# Recognition of a strand and a helix on a bacterial response regulator receiver

A phenylalanine lay at the heart of the binding site on this bacterial response regulator receiver, offering its backbone for hydrogen bonds and its ring for nonpolar contact. A 64-residue minibinder ran a loop along that residue's strand and rested its second helix against a neighboring target helix.

Target sequence: MNKEVLAAVSDMIFAAKINGAATQAEVNVTFVKSLEKLIERATNLTPKLIILDLNNPRFDSITAIKELKSNQALCAIPIVGFLSHVQVELRRQAQEIGCDVTIPRSQFNTNLVDILSGQYPSQKTK

Starting binder sequence: MSLREFLKKLGINLDDDFDEEELKELLMAYIKVGKNGKYNPKYYEKFKKYIEENDYEGLFKFLQ

Structure prediction before any mutation:
């Protein structure tokens, strides 16, 4: 069973929370900080899930989603994006370009173990 | 041992473009949250000293 998860997260408290939840979910999370490394690691690890902090000021998540979804080897990997609940336009933009799950940051934090285990909140879009 | 090697021994996998300050920030965050509900002020102060002195070998032995 594939247990590899790839995460682009800039907040170190949140990264530590993800790592703690990963132990409970029995998955291995690798953290990256750049688009080039995200694509490289996604290709090499073939993770079952990619997690993006959509509010990351040093990481162009919109471009990352576009590149992941346009790559035939990577486009099937589920992408979960989390963001501040007030970023309504960013959420819509991410959904339009193919982010599979978008959730408020607080809900992501509350449901970390489930999300890492592949149990996402239902999205209205198919 | 280096800080990067220490974090990897704790099960934290980081890409190679994280710098030393980022690694220290993550270590501090890990200490704060890594033992869910088990925060102990006495141990937190002891961990802080190891980090300030860059004594990761001492910290690793303490955590085992």
């Amino acid at each position: 069973m594939n247990k590899e998860v790839l995460a682009a997260v800039s907040d170190m408290i949140f990264a530590a929370k993800i790592n703690g939840a990963a132990t409970q979910a029995e998955v291995n999370v690798t953290f990256v900080k750049s688009l080039e490394k995200l694509i490289e690691r996604a290709t090499n690890l073939t993770p079952k899930l990619i997690i993006l902090d959509l509010n990351n000021p040093r990481f162009d998540s919109i471009t990352a989603i576009k590149e992941l979804k346009s790559n035939q080897a990577l486009c099937a990997i589920p992408i979960v994006g989390f963001l501040s609940h007030v970023q309504v336009e960013l959420r819509r933009q991410a959904q339009e370009i193919g982010c599979d799950v978008t959730i408020p940051r607080s809900q992501f934090n509350t449901n970390l173990v489930d999300i890492l285990s592949g149990q996402y909140p239902s999205q209205k879009t198919k | 041992m280096s800080l990067r090697e220490f974090l990897k021994k704790l099960g934290i996998n980081l890409d190679d473009d994280f710098d030393e300050e980022e690694l220290k920030e993550l270590l501090m965050a890990y200490i704060k949250v890594g033992k869910n509900g088990k925060y102990n002020p006495k141990y937190y102060e002891k961990f802080k000293k190891y980090i300030e002195e860059n004594d990761y070998e001492g910290l690793f032995k303490f955590l085992q």

All structures and outcomes described here were predicted by a structural model, and none was verified by measurement.

At the start, binder residues N13 and D15 formed backbone hydrogen bonds with the phenylalanine, target F31. Binder F18 sat among target M12, F31, V32 and K33, and acidic binder side chains paired with target K33, K37 and R41. Each trial was made on, and compared with, the best design so far, called the working design.

## The second helix and the loop before it

Trial 1 made the substitution E22R in the binder's second helix, where the glutamate had touched target M12 and formed a salt bridge with K33. Predicted binding was greatly reduced, and the change was dropped. The model could no longer place the binder reliably, plausibly because a long, positively charged side chain now faced a lysine.

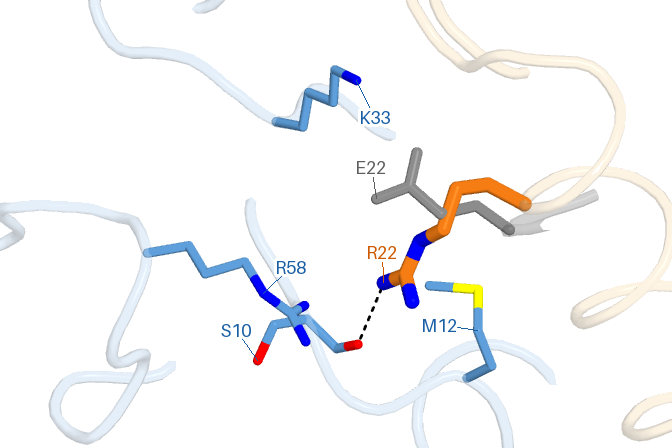
The substitution E22R near target S10, M12, K33 and R58, with the old side chain in gray, the new one in orange and target residues in blue. Here and below, any dashes link polar atoms that lie close in one sampled model; some don't hold up in repeat predictions, and the text doesn't count them.

Trial 2 combined M28Y in the second helix, N54E in a later loop and F60Y in the fourth helix, all at positions without lasting target contact. Predicted binding was essentially unchanged, so the starting design stayed in place. The replacements did not engage the target either, which probably explained the indifference.

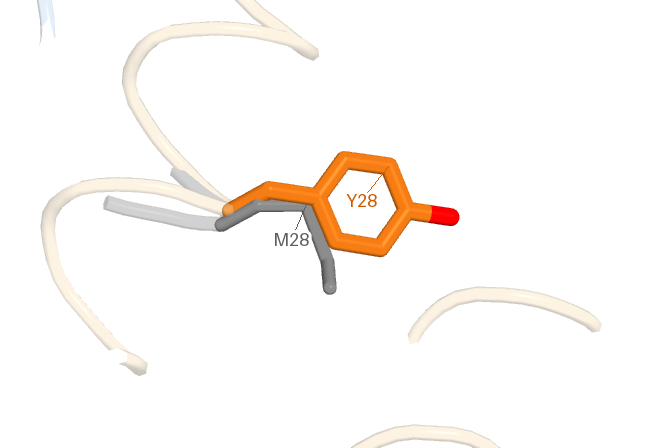
The substitution M28Y, with no target residue near enough to be drawn.

Trial 3 altered the strand-facing loop with D15E, D17A and F18Y. Besides its backbone pairing, D15 had touched target V32 and K37 and formed a salt bridge with R41. D17 had hydrogen-bonded through its backbone to target K33, and F18 had lain between M12 and the strand. The set was computed to be strongly unfavorable and was discarded. No dependable arrangement emerged, and the loss could not be assigned to any one substitution.

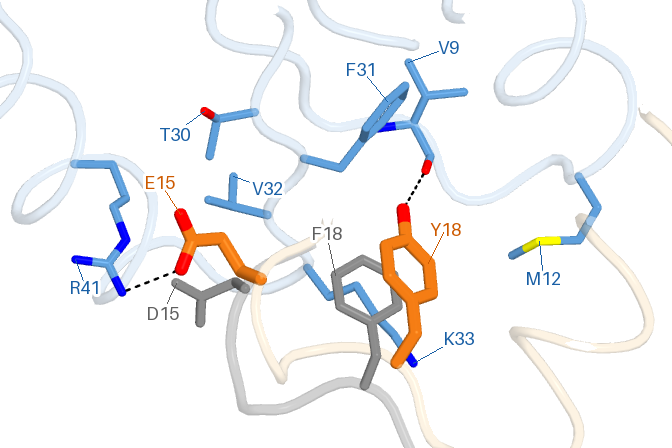
F18Y and D15E beside target M12, F31, V32, K33 and R41.

Trial 4 paired F18L, at the ring nestled against target M12 and F31, with Y30F, where the tyrosine had only grazed target A16 and N19. The variant was predicted to bind far worse and was not kept. Its position on the target was uncertain. Losing the ring at 18 seemed likelier to matter than losing a peripheral hydroxyl, although this trial did not separate them.

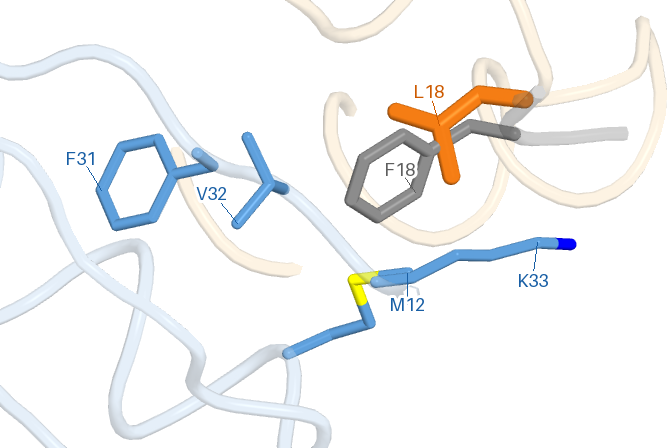
F18L among target M12, F31, V32 and K33.

Trial 5 introduced I12L and D16Q in the loop, where I12 had touched target N19 and D16 had formed a salt bridge with K37. The modelled interaction stayed about as strong, and neither was retained. L12 still met N19, while Q16 merely brushed target R41. Binder D17 gained contact with K37, and binder L14 lost contact with F31. The salt bridge from position 16 thus appeared dispensable here.

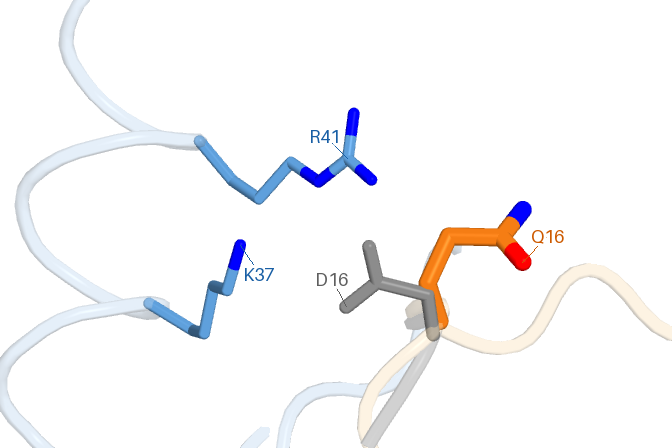
D16Q near target K37 and R41.

## Between the target's helix and strand

Trial 6 made the single substitution L26F in the second helix, where leucine had rested against target M12, A15 and A16. It was predicted to improve binding and entered the working design. Phenylalanine kept those contacts and also reached target N19 and F31. In the loop, binder D17 gained a hydrogen bond to target S34, and binder D15 shifted its contact from K37 to R41. The target's small alanines probably left room for a ring that could span helix and strand.

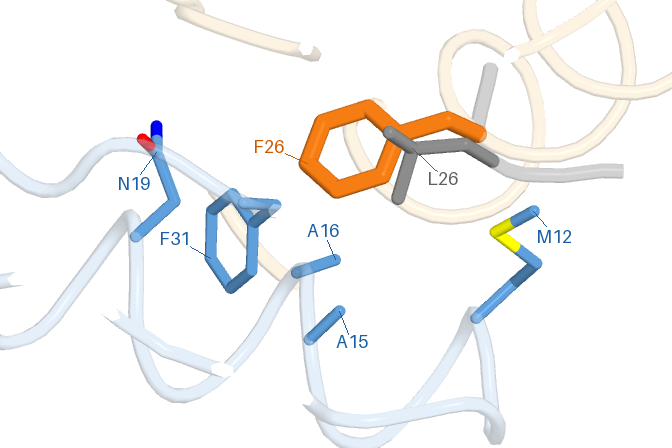
L26F against target M12, A15, A16, N19 and F31.

Trial 7 combined F18L, E25D and the reversion F26L. All three original side chains had touched target M12, and both rings had also met F31. The modelled interaction became much weaker, so the working design stood. No reliable complex was obtained. Shortening several neighbors of M12 at once may have hollowed out the nonpolar center of the interface.

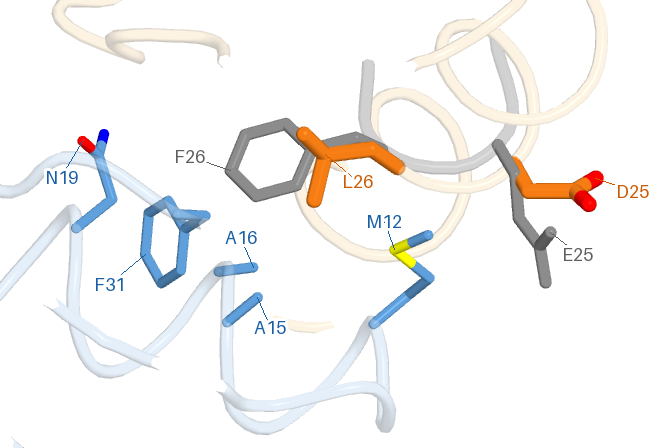
F26L and E25D near target M12, A15, A16, N19 and F31.

Trial 8 brought together D15A, F18Y and E22D. D15 had paired with the backbone of target F31 and the charge of R41, F18 had adjoined M12 and the strand, and E22 had touched M12 while bridging to K33. The combination was computed to be favorable, and all three were carried forward.

Binder A15 gave up the salt bridge but kept the backbone bond and the contact with V32. Y18 held the same neighbors as phenylalanine, and D22 still paired with K33. Binder D17 now hydrogen-bonded to the backbone of target K33 and S34, and binder K32 reached target I13. No single substitution could be credited. Since F18Y had also been part of trial 3, the loss there probably involved D15E, D17A or the particular combination.

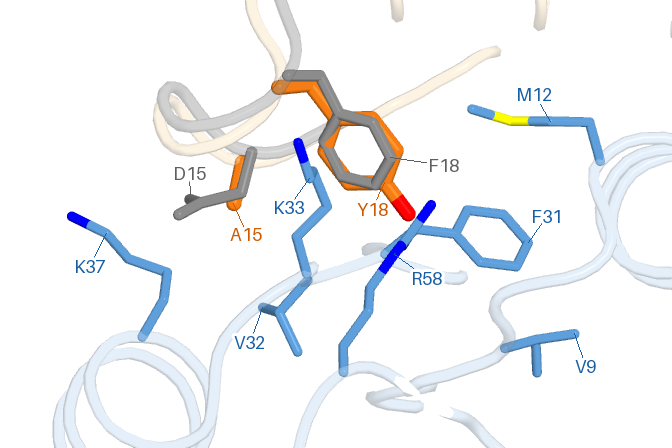
F18Y and D15A beside target M12, F31, V32, K33 and K37.

## The rim and the helices behind it

Trial 9 tested D22H, replacing the aspartate that formed the salt bridge with target K33. Predicted binding was about the same, and aspartate stayed. Histidine lay against target M12 and K33 without a salt bridge. This suggested that arginine in trial 1 had suffered from its positive charge or length more than from the missing ion pair, although the surrounding design had since changed.

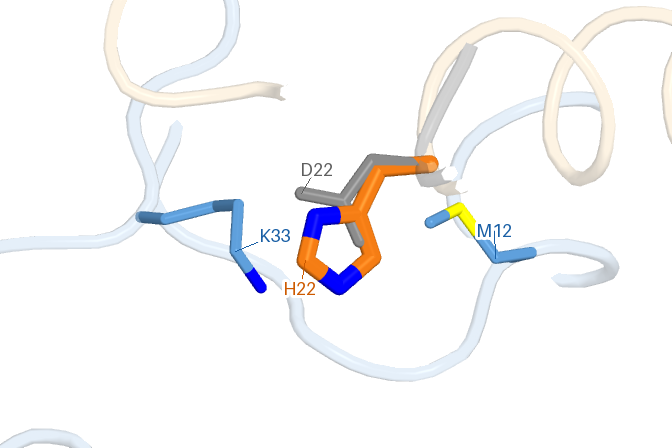
D22H next to target M12 and K33.

Trial 10 made L3I and K8R in the first helix and K42E in the third, where no original residue had steadily touched the target. The set was computed to be neutral and was left out. The new side chains also stayed clear of the target, which presumably explained why even a charge reversal mattered little.

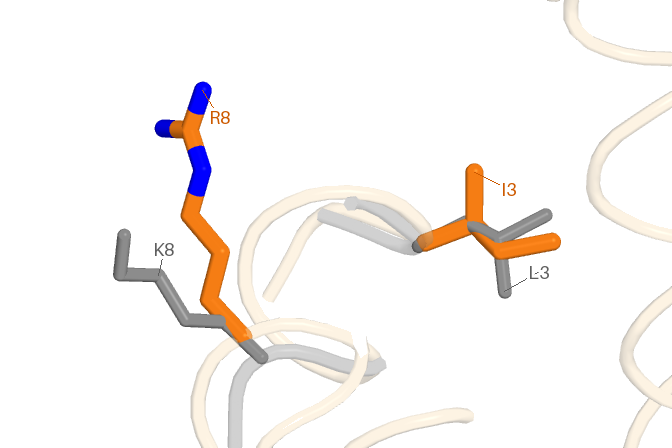
L3I and K8R, with no target residue close enough to appear.

Trial 11 joined V33Y in the second helix to L59A in the fourth. V33 had contacted target A16 and K17, whereas L59 had no regular partner on the target. Predicted binding was improved, and both joined the working design. Y33 lay against target I13 and K17, while binder A29 and K32 lost touch with I13. Binder Y30 settled against target A16, and the backbone of binder G11 gained a hydrogen bond to N19. A broad ring over an isoleucine and a lysine's hydrocarbon stem was a plausible source of the gain, but an indirect effect of A59, still outside the interface, could not be excluded.

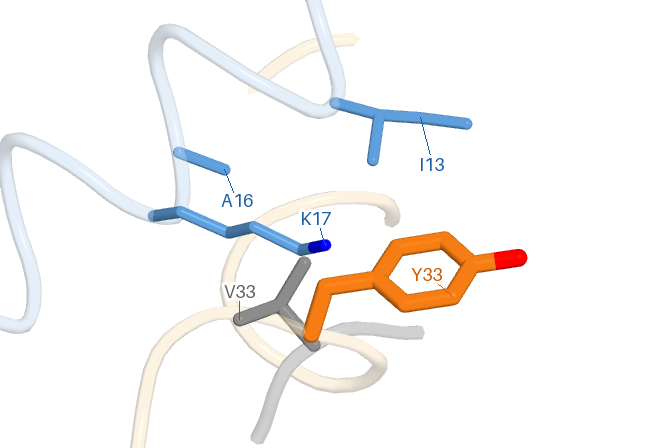
V33Y near target I13, A16 and K17.

## The hollow beside target M12 and its surroundings

Trial 12 paired Y18W with N36A. Y18 had contacted target M12, F31, V32 and K33, while the loop residue N36 had only skimmed Q24. The pair was predicted to impair binding and was set aside. Tryptophan hydrogen-bonded to the F31 backbone but lost V32, and binder D22 no longer rested against K33. A36 made no lasting target contact. The larger ring may have fitted the hollow less well.

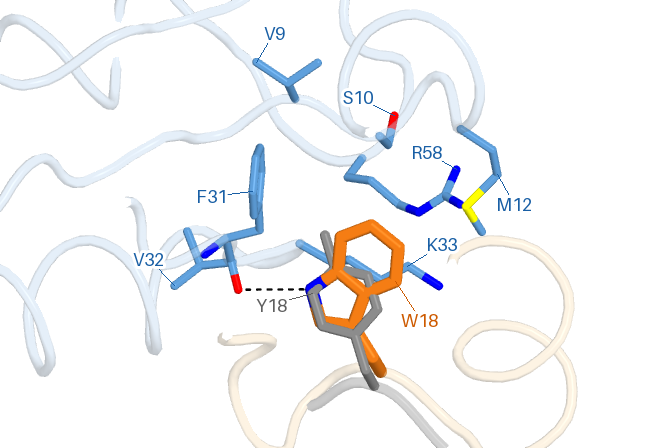
Y18W among target V9, S10, M12, F31, V32, K33 and R58.

Trial 13 made Y18W alone, again replacing the tyrosine between target M12 and the strand. The modelled interaction got weaker, and tyrosine was retained. The same hydrogen bond appeared, and the same contacts with V32 and K33 were lost. Tryptophan was therefore sufficient for a predicted loss, its new bond apparently failing to compensate for its shape.

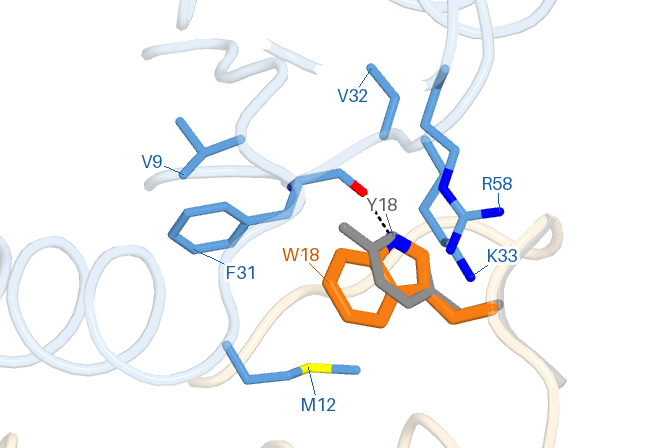
Y18W with target V9, M12, F31, V32, K33 and R58.

Trial 14 substituted a smaller side chain, Y18L, for the ring that had reached target F31 and its neighbors. This variant was predicted to bind worse and was dropped. Leucine touched target M12, V32 and K33 but not F31, and hydrogen bonds from binder G11 to target N19 and from binder N13 to target N28 disappeared. Nonpolar character alone seemed insufficient in a hollow suited to a single flat ring.

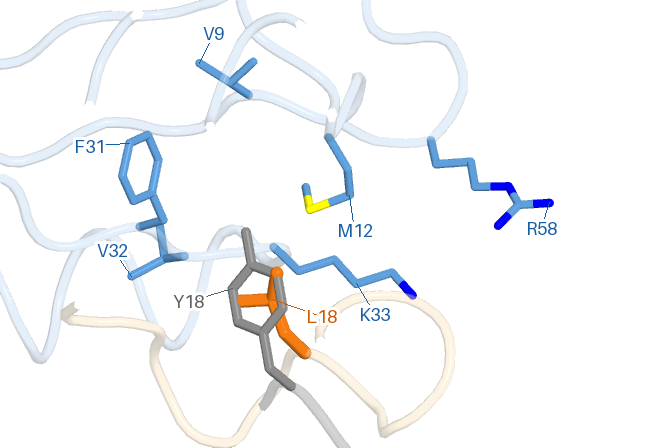
Y18L with target V9, M12, F31, V32, K33 and R58.

Trial 15 combined N13E, F26K and Y33G. N13 had hydrogen-bonded to target N28 and F31 and touched T30, F26 had spanned the target's helix and strand, and Y33 had covered I13 and K17. Predicted binding was sharply reduced, and none was kept. The binder had no well-defined placement. Putting a charge into the nonpolar center was a likely cost, as was exchanging a ring for helix-destabilizing glycine, but their shares were unresolved.

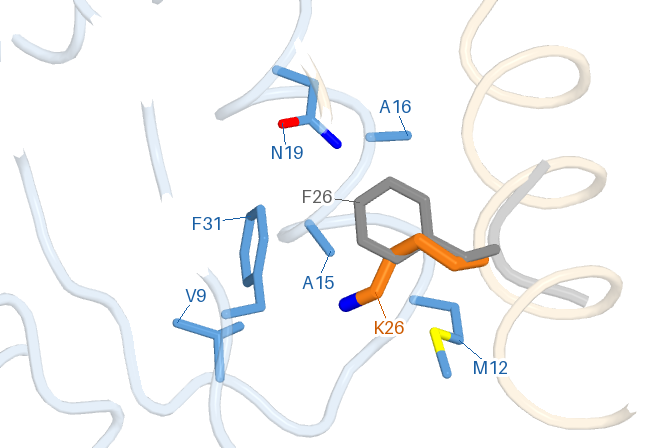
F26K facing target V9, M12, A15, A16, N19 and F31.

Trial 16 coupled L3I, away from the interface, with Y18W at the ring touching target M12 and the strand. The pair was computed to be unfavorable and was not adopted. I3 stayed off the target, and W18 again traded contact with V32 for a bond to the F31 backbone. The loop's hydrogen bonds to target N19 and N28 were also lost. Given trial 13, tryptophan was the probable cause.

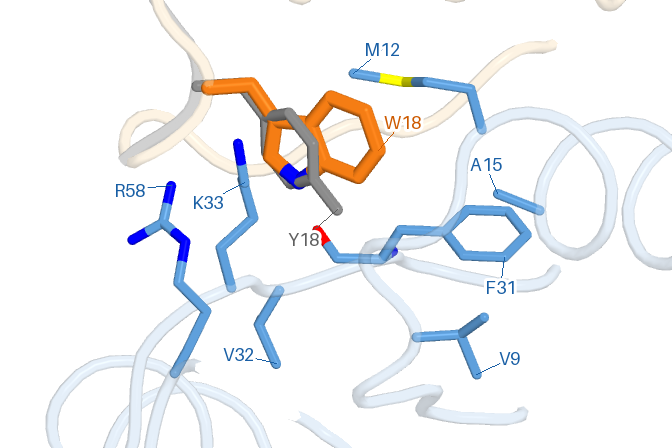
Y18W surrounded by target V9, M12, A15, F31, V32, K33 and R58.

Trial 17 introduced Y18K, Y33W and G34N. Y18 had filled the hollow by target M12, Y33 had leaned on I13 and K17, and G34 had lightly approached target A16, K17 and G20. The set was predicted to impair binding severely and was discarded. The model gave no trustworthy complex. Lysine may have been poorly suited to a nonpolar hollow flanked by target K33, and the two enlarged side chains may have crowded the target's helix.

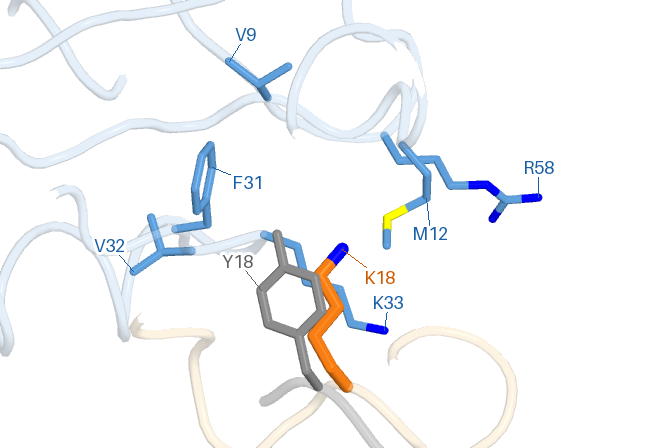
Y18K near target V9, M12, F31, V32, K33 and R58.

Trial 18 made L3I and G58S in the first and fourth helices, at positions lacking steady target contact. Predicted binding was effectively unchanged, and the working design remained. Neither new residue engaged the target. Binder Y18 gained a hydrogen bond to the backbone of target V32, while the bond from binder G11 to target N19 was among the contacts lost. Such distant shifts had no evident link to the substitutions.

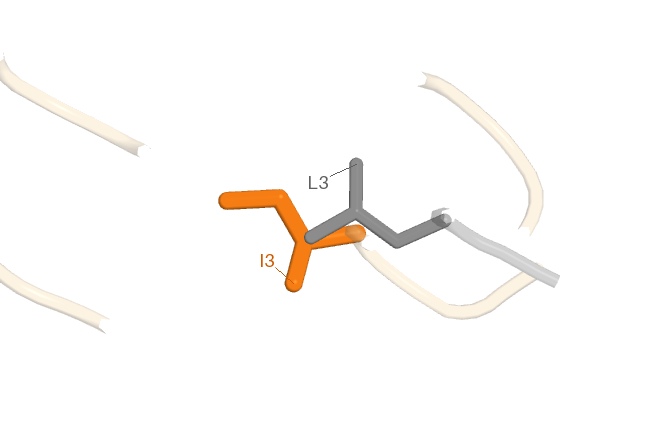
L3I, with no target residue within drawing range.

## The interface as a whole

The best design overall arose in trial 11 and was predicted to bind far better than the starting one. It carried D15A, F18Y, E22D, L26F, V33Y and L59A.

Final binder sequence: MSLREFLKKLGINLADDYDEEDLKEFLMAYIKYGKNGKYNPKYYEKFKKYIEENDYEGAFKFLQ

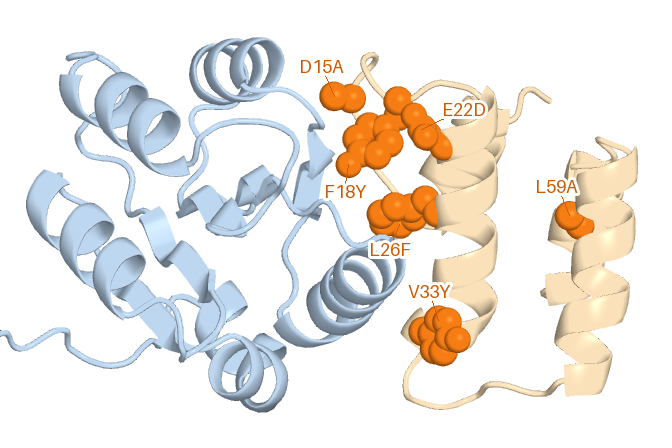
The final complex, with the target in pale blue, the binder in pale orange and side chains that differ from the start as orange spheres.

The predictions favored a binder that paired its backbone with target F31 through positions 13 and 15 and covered the adjoining surface with aromatic rings. Position 18 suited tyrosine or phenylalanine beside target M12. Position 26 favored phenylalanine over leucine, the only gain traced to a single substitution. Tyrosine at 33, over target I13 and K17, was favored in company with L59A.

At the polar rim, alanine sufficed at binder position 15, aspartate at 17 supplied hydrogen bonds to target K33 and S34, and position 22 accepted an acid or histidine. Individual salt bridges appeared replaceable, and trials confined to positions outside the interface made little difference. The predictions argued against tryptophan or leucine at 18 and arginine at 22, and, on the less certain evidence of combined substitutions, against lysine at 18 or 26.